# Nanobody variants against the regulatory protein SrrA

The target, transcriptional regulatory protein SrrA from Eubacteriales (possibly a single domain of it): MIETDKSLVYGKLQISPESRTVYADEQEVVITRMEFDVLYFLASNSDIAFTREQIYDAVSKDDYSGGAYIIRDIIYRLWAKLKITNIRTLHGYGYKFCIDHEKNNAMS

The starting nanobody (VHH): QLQLVESGGGLVQAGGSMRLSCAASGSILYSVMGWHRQAPGKQRELVAAIILKLTYYDDSVKGRFTISRDNTKNTVYLQMNSLKVEDTAVYYCARLEKFLGDAAYWGQGTQVTVSS

Predicted structure:
């Protein structure tokens, strides 16, 4: 039967929600709690675009005011730490986790 | 297999309040959870959804209903205030495949009846 909050695997990226750990190419990558929550939120809702405010609302504490621009910094850190291309920027809107996109498959 | 068990339904007077609970048999920390309702002869409709702290509410219940979760108990709640007769329905807890997507797992449902 289908698992509940199970690890997500996308190529070399493995995201383990029970242990709150992330592996890139089978090596654990140390990320912050907020970085993990953003990553897992997007990856578990793959191929759905979310605004910066929606992402911020999902991962911030109960105060939803301010701050949505911090998501840009979080995404940059995830890219730098994980070296993945799955998280795609939608200019002027927000971000999406793409599961079918290989970075080398340029759109023509 | 994830199991979802609703409780807390029953009869309540219009204007009253009721809290539904949905206990999950496994971790729902990063799951998309939702409450749906189905009135007799109508389609089952999404009422509220939650993933982490991001929430969604149908316009018909916004401001009156609050979805929340207790991750240590693997439980989702629906607090229903200012209840109306048109809120009468069977309420189902569900795990959704994605935010506002189709349900993958359903509870058995709990009847909520609002009398005038």
């Amino acid at each position: 039967m289908i698992e509940t909050d199970k690890s997500l695997v996308y190529g070399k990226l493995q995201i383990s929600p029970e242990s709150r750990t992330v592996y890139a190419d089978e090596q654990e990558v140390v990320i912050t709690r907020m970085e993990f929550d953003v990553l897992y939120f997007l990856a578990s809702n793959s191929d759905i675009a979310f605004t910066r405010e929606q992402i911020y609302d999902a991962v911030s504490k109960d105060d939803y005011s301010g701050g949505a621009y911090i998501i840009r910094d979080i995404i940059y850190r995830l890219w730098a730490k994980l070296k993945i291309t799955n998280i795609r920027t939608l200019h002027g809107y927000g971000y999406k986790f793409c599961i079918d996109h290989e970075k080398n498959n340029a759109m023509s | 297999q994830l199991q979802l068990v609703e409780s807390g339904g029953g009869l309540v007077q219009a204007g009253g309040s009721m809290r539904l609970s949905c206990a999950a048999s496994g971790s729902i920390l990063y799951s998309v959870m939702g409450w749906h309702r189905q009135a007799p002869g109508k389609q089952r409709e999404l009422v509220a959804a939650i993933i982490l702290k991001l929430t969604y509410y149908d316009d018909s219940v916004k401001g009156r209903f609050t979805i929340s979760r207790d991750n240590t108990k693997n439980t989702v709640y629906l607090q229903m205030n200012s209840l109306k007769v048109e809120d009468t329905a069977v309420y189902y807890c569900a795990r959704l495949e994605k935010f506002l997507g189709d349900a993958a797992y359903w509870g058995q449902g709990t009847q909520v009846t609002v009398s005038s």

The site on SrrA included the N-terminal loop from Met1 to Lys6, Pro17, the strand residue Arg20, and a helical surface bearing Phe36, Asp37, Tyr40, Phe41, Gln54 and Ala58. Further target loops contributed Asn45, Phe50, Ser60 and Lys61.

All structures, and every verdict on whether a change helped, hurt or preserved binding, were computed rather than measured. Numbering is sequential along each chain and follows no antibody scheme. Each variant was made from the incumbent, the best nanobody so far, and compared with it. The starting design could not be placed reliably on the target.

## Lysine 53 to arginine and phenylalanine 99 to tyrosine

These changes, in CDR2 and CDR3, were predicted to improve binding and were carried forward. In the resulting pose, Arg53 lay against target Ala58, Ser60 and Lys61, hydrogen bonding to the backbones of the first two. Tyr99 met target Phe50 and made a backbone hydrogen bond to target Asn45. Neither change could be credited alone.

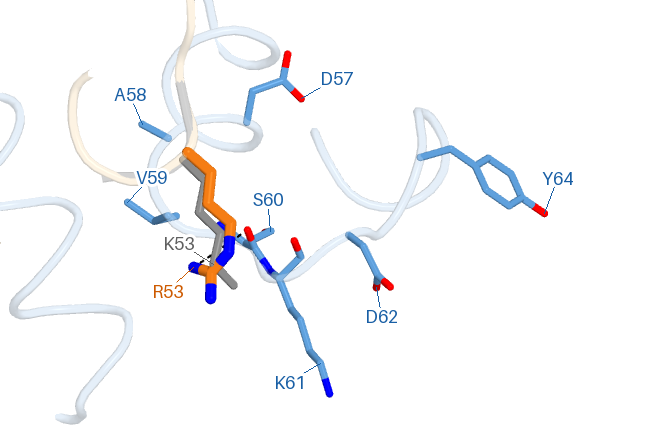
Lysine 53 to arginine near target Ala58, Ser60 and Lys61, with the old side chain gray, the new one orange and target residues blue. These views use one predicted model apiece and draw its polar contacts as dashes; the discussion ignores those that don't recur across predictions.

## Tyrosine 30 to alanine

With alanine at this CDR1 position, the variant ranked far lower and had no dependable pose. Tyr30 had rested against target Pro17, Phe36 and Tyr40 while hydrogen bonding to target Arg20 and Asp37. A methyl group presumably could replace neither the ring nor its hydroxyl.

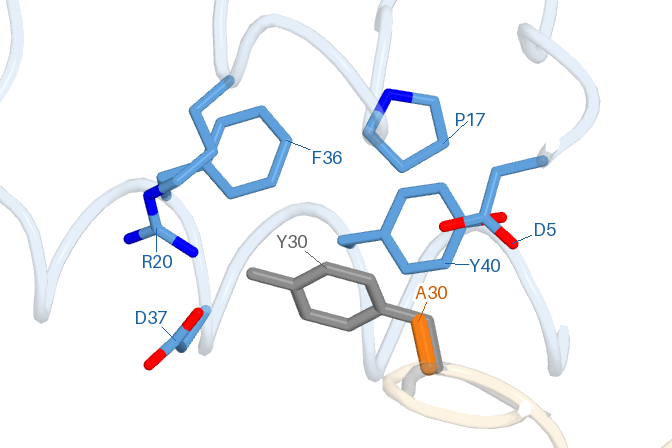
Tyrosine 30 to alanine, overlaid on the incumbent's pose, with target Pro17, Arg20, Phe36, Asp37 and Tyr40.

## Arginine 53 to tryptophan

Tryptophan in CDR2 was predicted to impair binding severely, leaving the nanobody's placement uncertain. A rigid, uncharged indole may have been unable to follow arginine's path along target Ala58, Ser60 and Lys61 and bond to the backbone there.

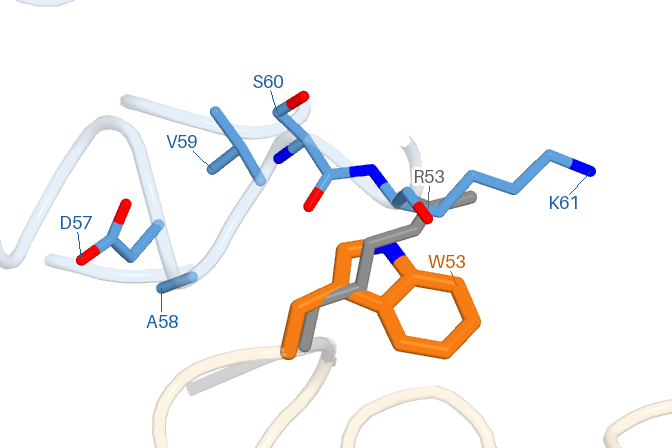
Arginine 53 to tryptophan beside target Asp57 through Lys61.

## Isoleucine 28 to threonine, leucine 52 to methionine and tyrosine 99 to phenylalanine

This variant, with a change in each CDR, ranked higher and became the incumbent. Leu52 had reached only target Ala58, whereas the longer, flexible Met52 also reached target Asp37 and Phe41. Thr28 grazed target Asp5 where isoleucine had lacked a steady partner, and binder Leu29 and Ser31 gained backbone hydrogen bonds to that aspartate. Phe99 kept tyrosine's contacts, suggesting that the hydroxyl was dispensable. Fuller packing plausibly helped, though no change was isolated.

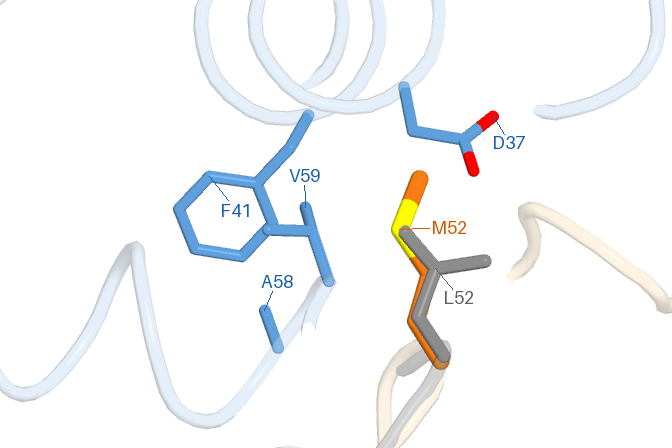
Leucine 52 to methionine among target Asp37, Phe41, Ala58 and Val59.

## Tyrosine 30 to isoleucine, valine 32 to lysine and arginine 95 to glycine

Together these changes were predicted to destabilize the complex greatly, and no reliable pose emerged. Val32 in CDR1 had only brushed target Asn45, as Arg95 in CDR3 had target Glu3 and Thr4. Given the alanine result, losing Tyr30 was a likely cause, although the other changes could have contributed.

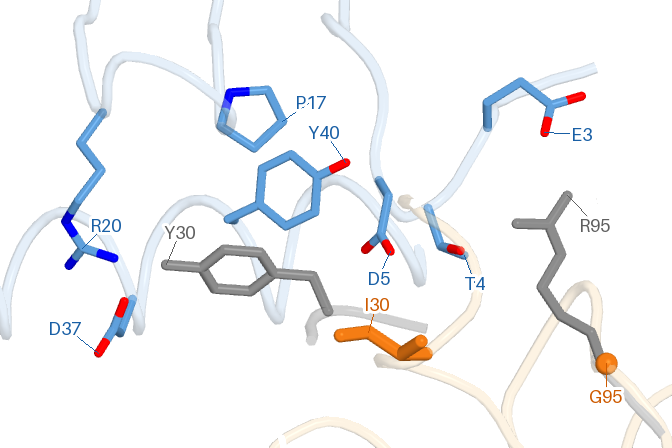
Tyrosine 30 to isoleucine and arginine 95 to glycine, overlaid on the incumbent's pose, with target Glu3, Thr4, Arg20 and Asp37.

## Arginine 95 to tyrosine

With tyrosine in this CDR3 position, the nanobody was predicted to bind more tightly, and the change was kept. Arginine's glancing contacts gave way to packing against target Thr4, which binder Leu2 now joined. The flat ring probably offered threonine's methyl group a better surface than a mobile, charged chain had.

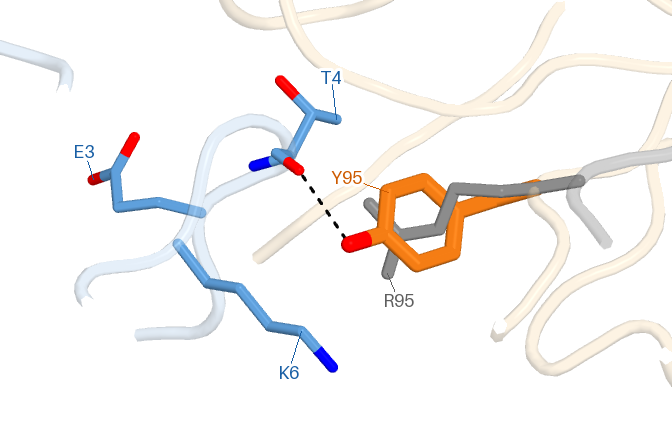
Arginine 95 to tyrosine near target Glu3, Thr4 and Lys6.

## Leucine 29 to valine and serine 31 to aspartate

The CDR1 pair ranked far lower. Asp31 formed a salt bridge with target Lys6, but the hydrogen bonds from binder positions 29, 30 and 31 to target Asp5 disappeared, as did binder Leu2's packing against target Thr4. Placing a carboxylate beside the target's aspartate may have repelled the loop, costing more than the salt bridge returned.

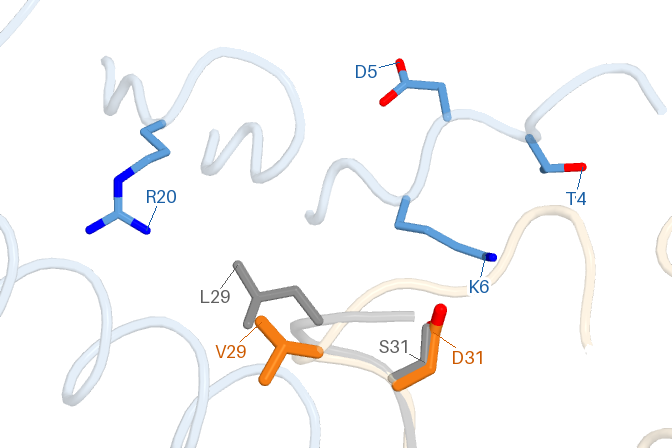
Serine 31 to aspartate and leucine 29 to valine with target Thr4, Asp5, Lys6 and Arg20.

## Arginine 53 to lysine, leucine 54 to methionine and tyrosine 95 to arginine

This combination was predicted to bind far more weakly and could not be positioned with confidence. It altered Arg53's contact with the target's Ser60 loop, Leu54's seat against target Phe41, Gln54 and Ala58, and Tyr95's contact with target Thr4. Keeping a positive charge at 53 and a hydrophobic chain at 54 was insufficient here, though the blame could not be divided.

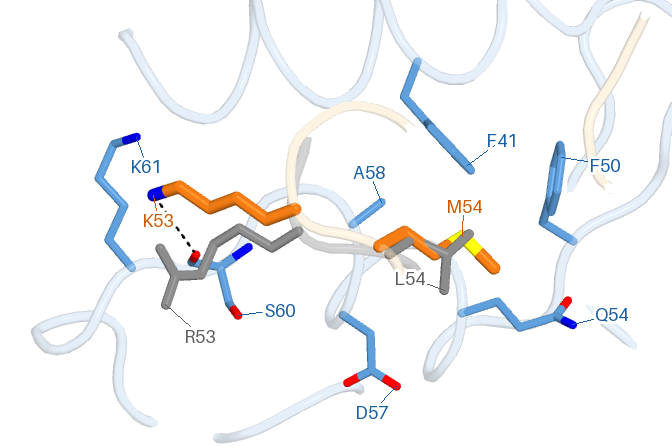
Arginine 53 to lysine and leucine 54 to methionine near target Phe41, Gln54, Ala58 and Ser60.

## Glutamate 97 to glutamine

Glutamine in CDR3 was predicted to impair binding sharply. Glu97 had merely skimmed target Ser44, and Gln97 held no lasting contact. Elsewhere, binder Lys98 lost its packing against target Asn45, and binder Arg53 came close to the like charge of target Lys61. The acid may have helped indirectly, since its own contact did not explain so large a loss.

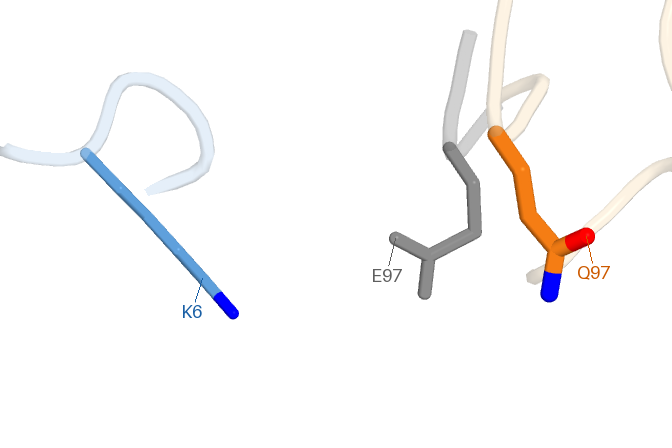
Glutamate 97 to glutamine with target Lys6.

## Leucine 29 to phenylalanine

Phenylalanine in CDR1 was predicted to stabilize the complex and passed into the incumbent. Leucine's backbone hydrogen bond to target Asp5 gave way to a faint contact, while binder Met52 gained packing against target Tyr40. A small shift in seating was possible, but the ring's own contacts did not account for the gain.

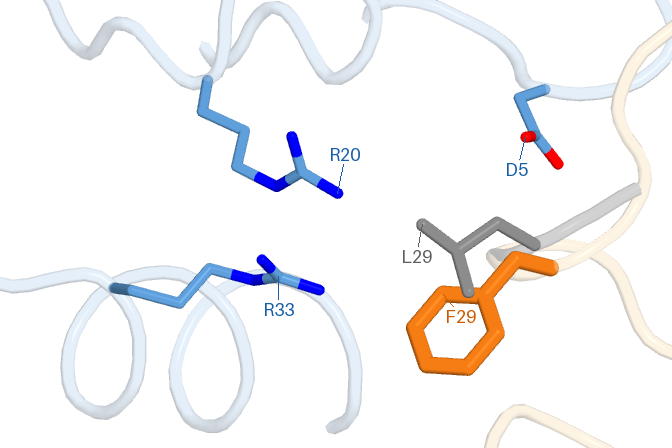
Leucine 29 to phenylalanine near target Asp5, Arg20 and Arg33.

## Methionine 52 to glutamate and leucine 54 to histidine

The variant with both CDR2 changes ranked far lower, without a trustworthy pose. Met52 and Leu54 had jointly covered target Phe41 and Ala58. Polar replacements probably suited this hydrophobic patch poorly, and Glu52 would also have brought a negative charge near target Asp37.

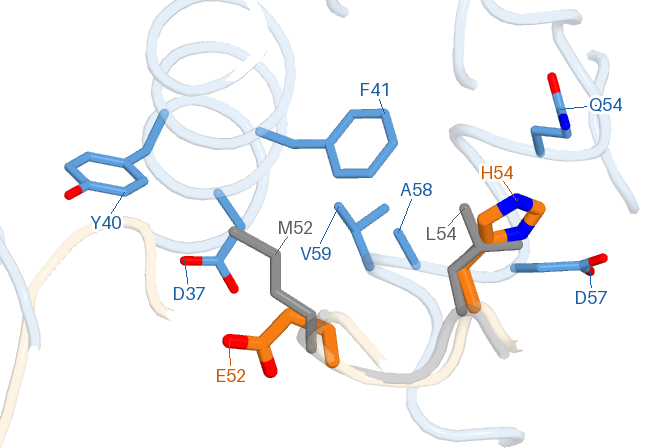
Methionine 52 to glutamate and leucine 54 to histidine, overlaid on the incumbent's pose, with target Asp37, Tyr40, Phe41 and Ala58.

## Phenylalanine 29 to asparagine

The asparagine variant was predicted to bind worse. Asn29 recovered the backbone hydrogen bond to target Asp5, so that bond apparently did not decide the ranking. Lost bulk or hydrophobicity may have mattered more.

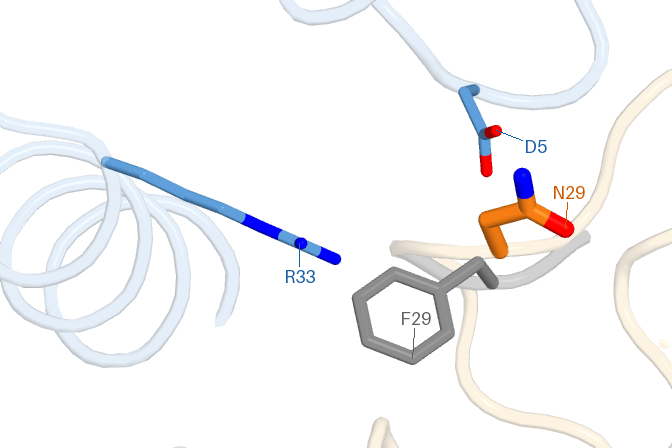
Phenylalanine 29 to asparagine with target Asp5 and Arg33.

## Phenylalanine 29 to tryptophan

Tryptophan ranked about level with the incumbent, and Phe29 stayed. Trp29 made a backbone hydrogen bond to target Asp5, just as the lower-ranked leucine and asparagine had. The series suggested a preference for an aromatic ring, for reasons the contacts left open.

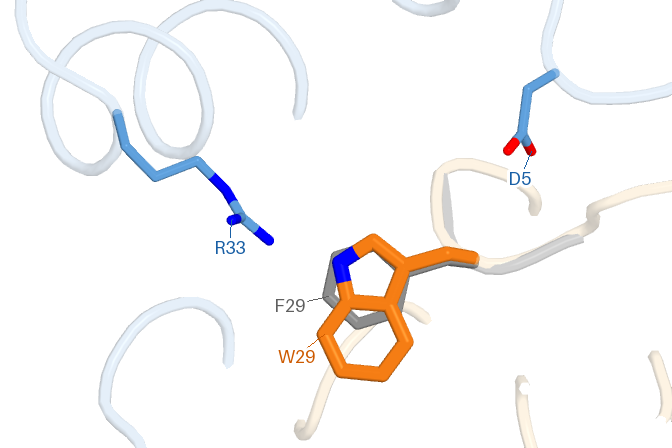
Phenylalanine 29 to tryptophan with target Asp5 and Arg33.

## Serine 31 to glutamine and glutamate 97 to serine

These changes were predicted to weaken binding. Gln31 still hydrogen bonded to target Asp5 and lay against it, but lacked serine's backbone bond to that residue and its bond to the backbone of target Thr4. Ser97 kept a marginal contact with target Ser44. Either the longer chain at 31 or the missing charge at 97 could have been responsible.

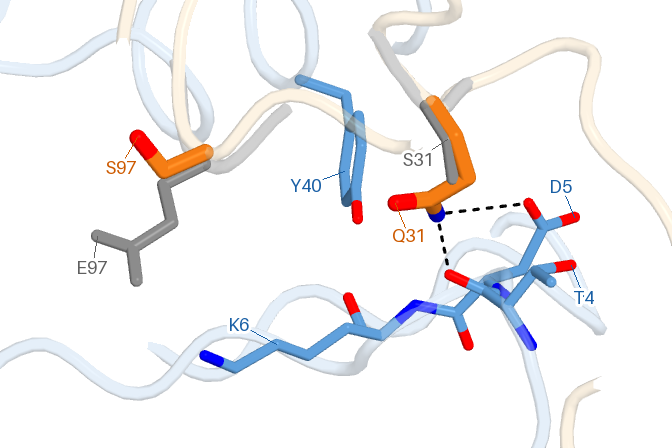
Serine 31 to glutamine and glutamate 97 to serine near target Thr4, Asp5, Lys6 and Tyr40.

## Glycine 26 to threonine and serine 31 to glycine

This CDR1 variant ranked lower. Thr26 pressed against target Thr4, which glycine had hardly reached, but Gly31 retained only the backbone bond to target Asp5. Binder Leu2 and Tyr95 lost hydrogen bonds to the target's N-terminal backbone, and binder Met52 lost its packing against target Tyr40. Removing serine's hydroxyl may have loosened this network, although Thr26 could also have disturbed it.

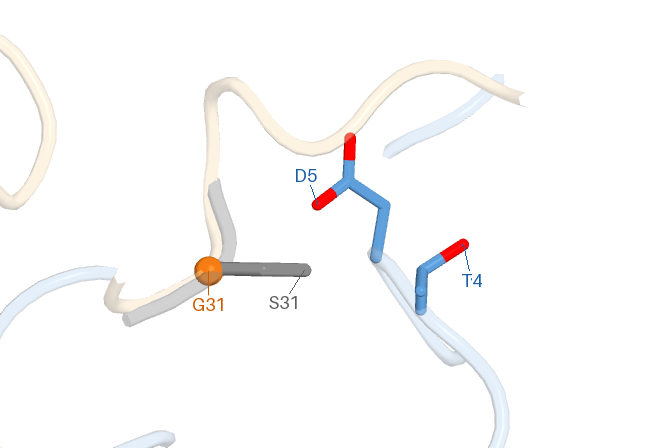
Serine 31 to glycine beside target Thr4 and Asp5.

## Phenylalanine 29 to lysine, isoleucine 51 to asparagine and arginine 53 to tyrosine

With these CDR1 and CDR2 changes, the nanobody was predicted to bind far worse, and its pose was unresolved. Ile51 had leaned on target Phe41, a role for which polar asparagine seemed ill suited. Phe29 and Arg53 had each been sensitive to single changes, so all three losses were plausible contributors.

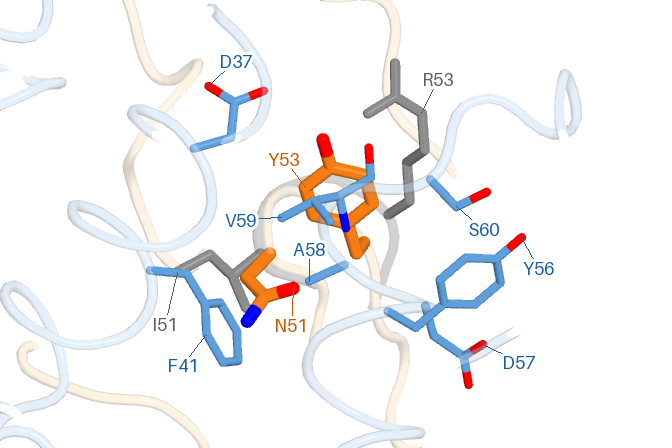
Arginine 53 to tyrosine and isoleucine 51 to asparagine, overlaid on the incumbent's pose, with target Phe41, Ala58 and Ser60.

## Tyrosine 30 to glutamate and leucine 54 to aspartate

Two acids, in CDR1 and CDR2, were predicted to destabilize the complex severely, and no credible pose remained. Glu30 would have faced target Asp5 and Asp37, while Asp54 would have put a charge against target Phe41 and Ala58. Repulsion and lost nonpolar packing were both likely penalties.

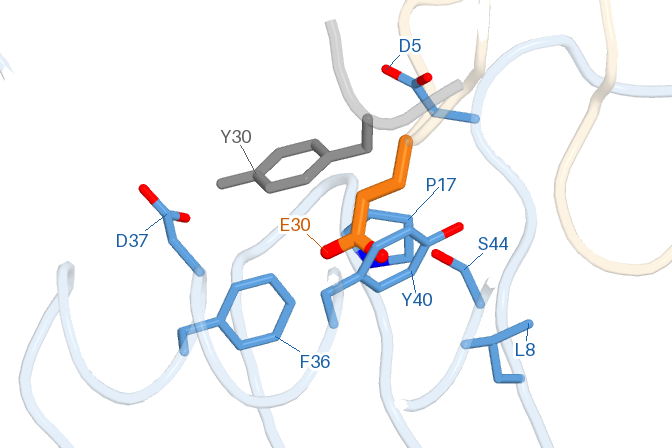
Tyrosine 30 to glutamate, overlaid on the incumbent's pose, with target Asp5, Pro17, Phe36, Asp37 and Tyr40.

## Serine 27 to histidine, arginine 53 to valine and phenylalanine 99 to isoleucine

These changes across the three CDRs ranked far lower and left the placement in doubt. Ser27 had hydrogen bonded to target Thr4 and Asp5, and Phe99 had met target Phe50. Valine's side chain could not bond to the backbone of target Ser60. The result matched the other losses of Arg53, without isolating its share.

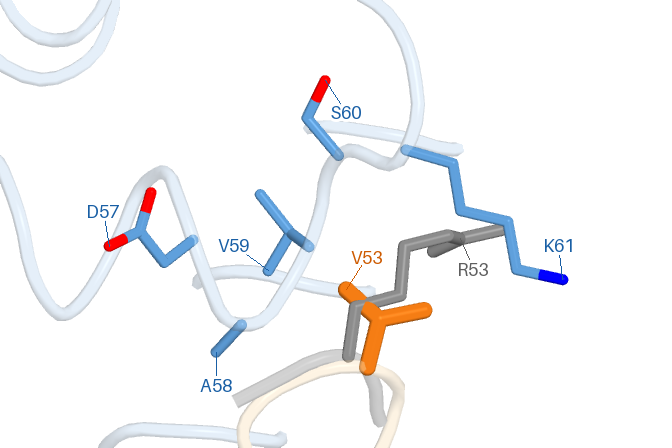
Arginine 53 to valine beside target Asp57 through Lys61.

## The final design

The best design overall: QLQLVESGGGLVQAGGSMRLSCAASGSTFYSVMGWHRQAPGKQRELVAAIIMRLTYYDDSVKGRFTISRDNTKNTVYLQMNSLKVEDTAVYYCAYLEKFLGDAAYWGQGTQVTVSS

It ranked far higher than the start and had a confidently predicted interface. Five changes remained: isoleucine 28 to threonine, leucine 29 to phenylalanine, leucine 52 to methionine, lysine 53 to arginine and arginine 95 to tyrosine. Position 99 had returned to its original phenylalanine.

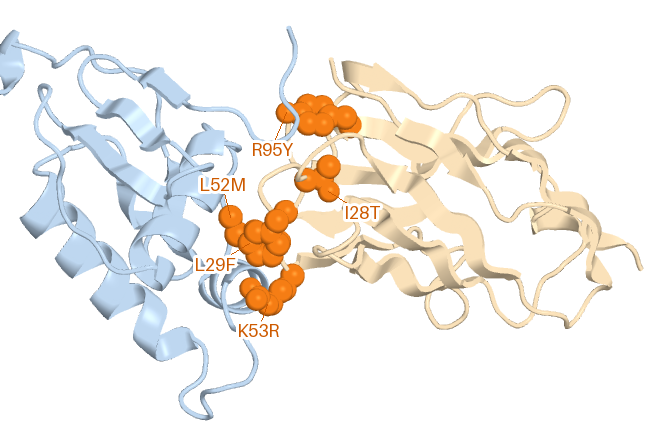
The final complex, with the target pale blue, the binder pale orange and side chains differing from the start as orange spheres.

## What this target wants from a binder

In CDR1, the predictions favored tyrosine at 30, combining packing against target Pro17, Phe36 and Tyr40 with hydrogen bonds to target Arg20 and Asp37. Small, neutral serines at 27 and 31 held target Thr4 and Asp5, while binder Leu2 and the aromatic Tyr95 packed against the same loop. Position 29 did best with an aromatic residue despite little direct contact.

In CDR2, they favored hydrophobic Ile51, Met52 and Leu54 around target Phe41, with arginine at 53 reaching the backbone of target Ser60. In CDR3, they favored keeping Glu97, alongside Lys98 against target Asn45, Ser46 and Ile48 and an aromatic ring at 99 against target Phe50.

Single changes argued most directly against alanine at 30, tryptophan at 53, glutamine at 97 and, less strongly, asparagine at 29. Combined changes also cautioned against acids at 30 and 31, near target Asp5, and against polar or charged side chains at 51, 52 and 54.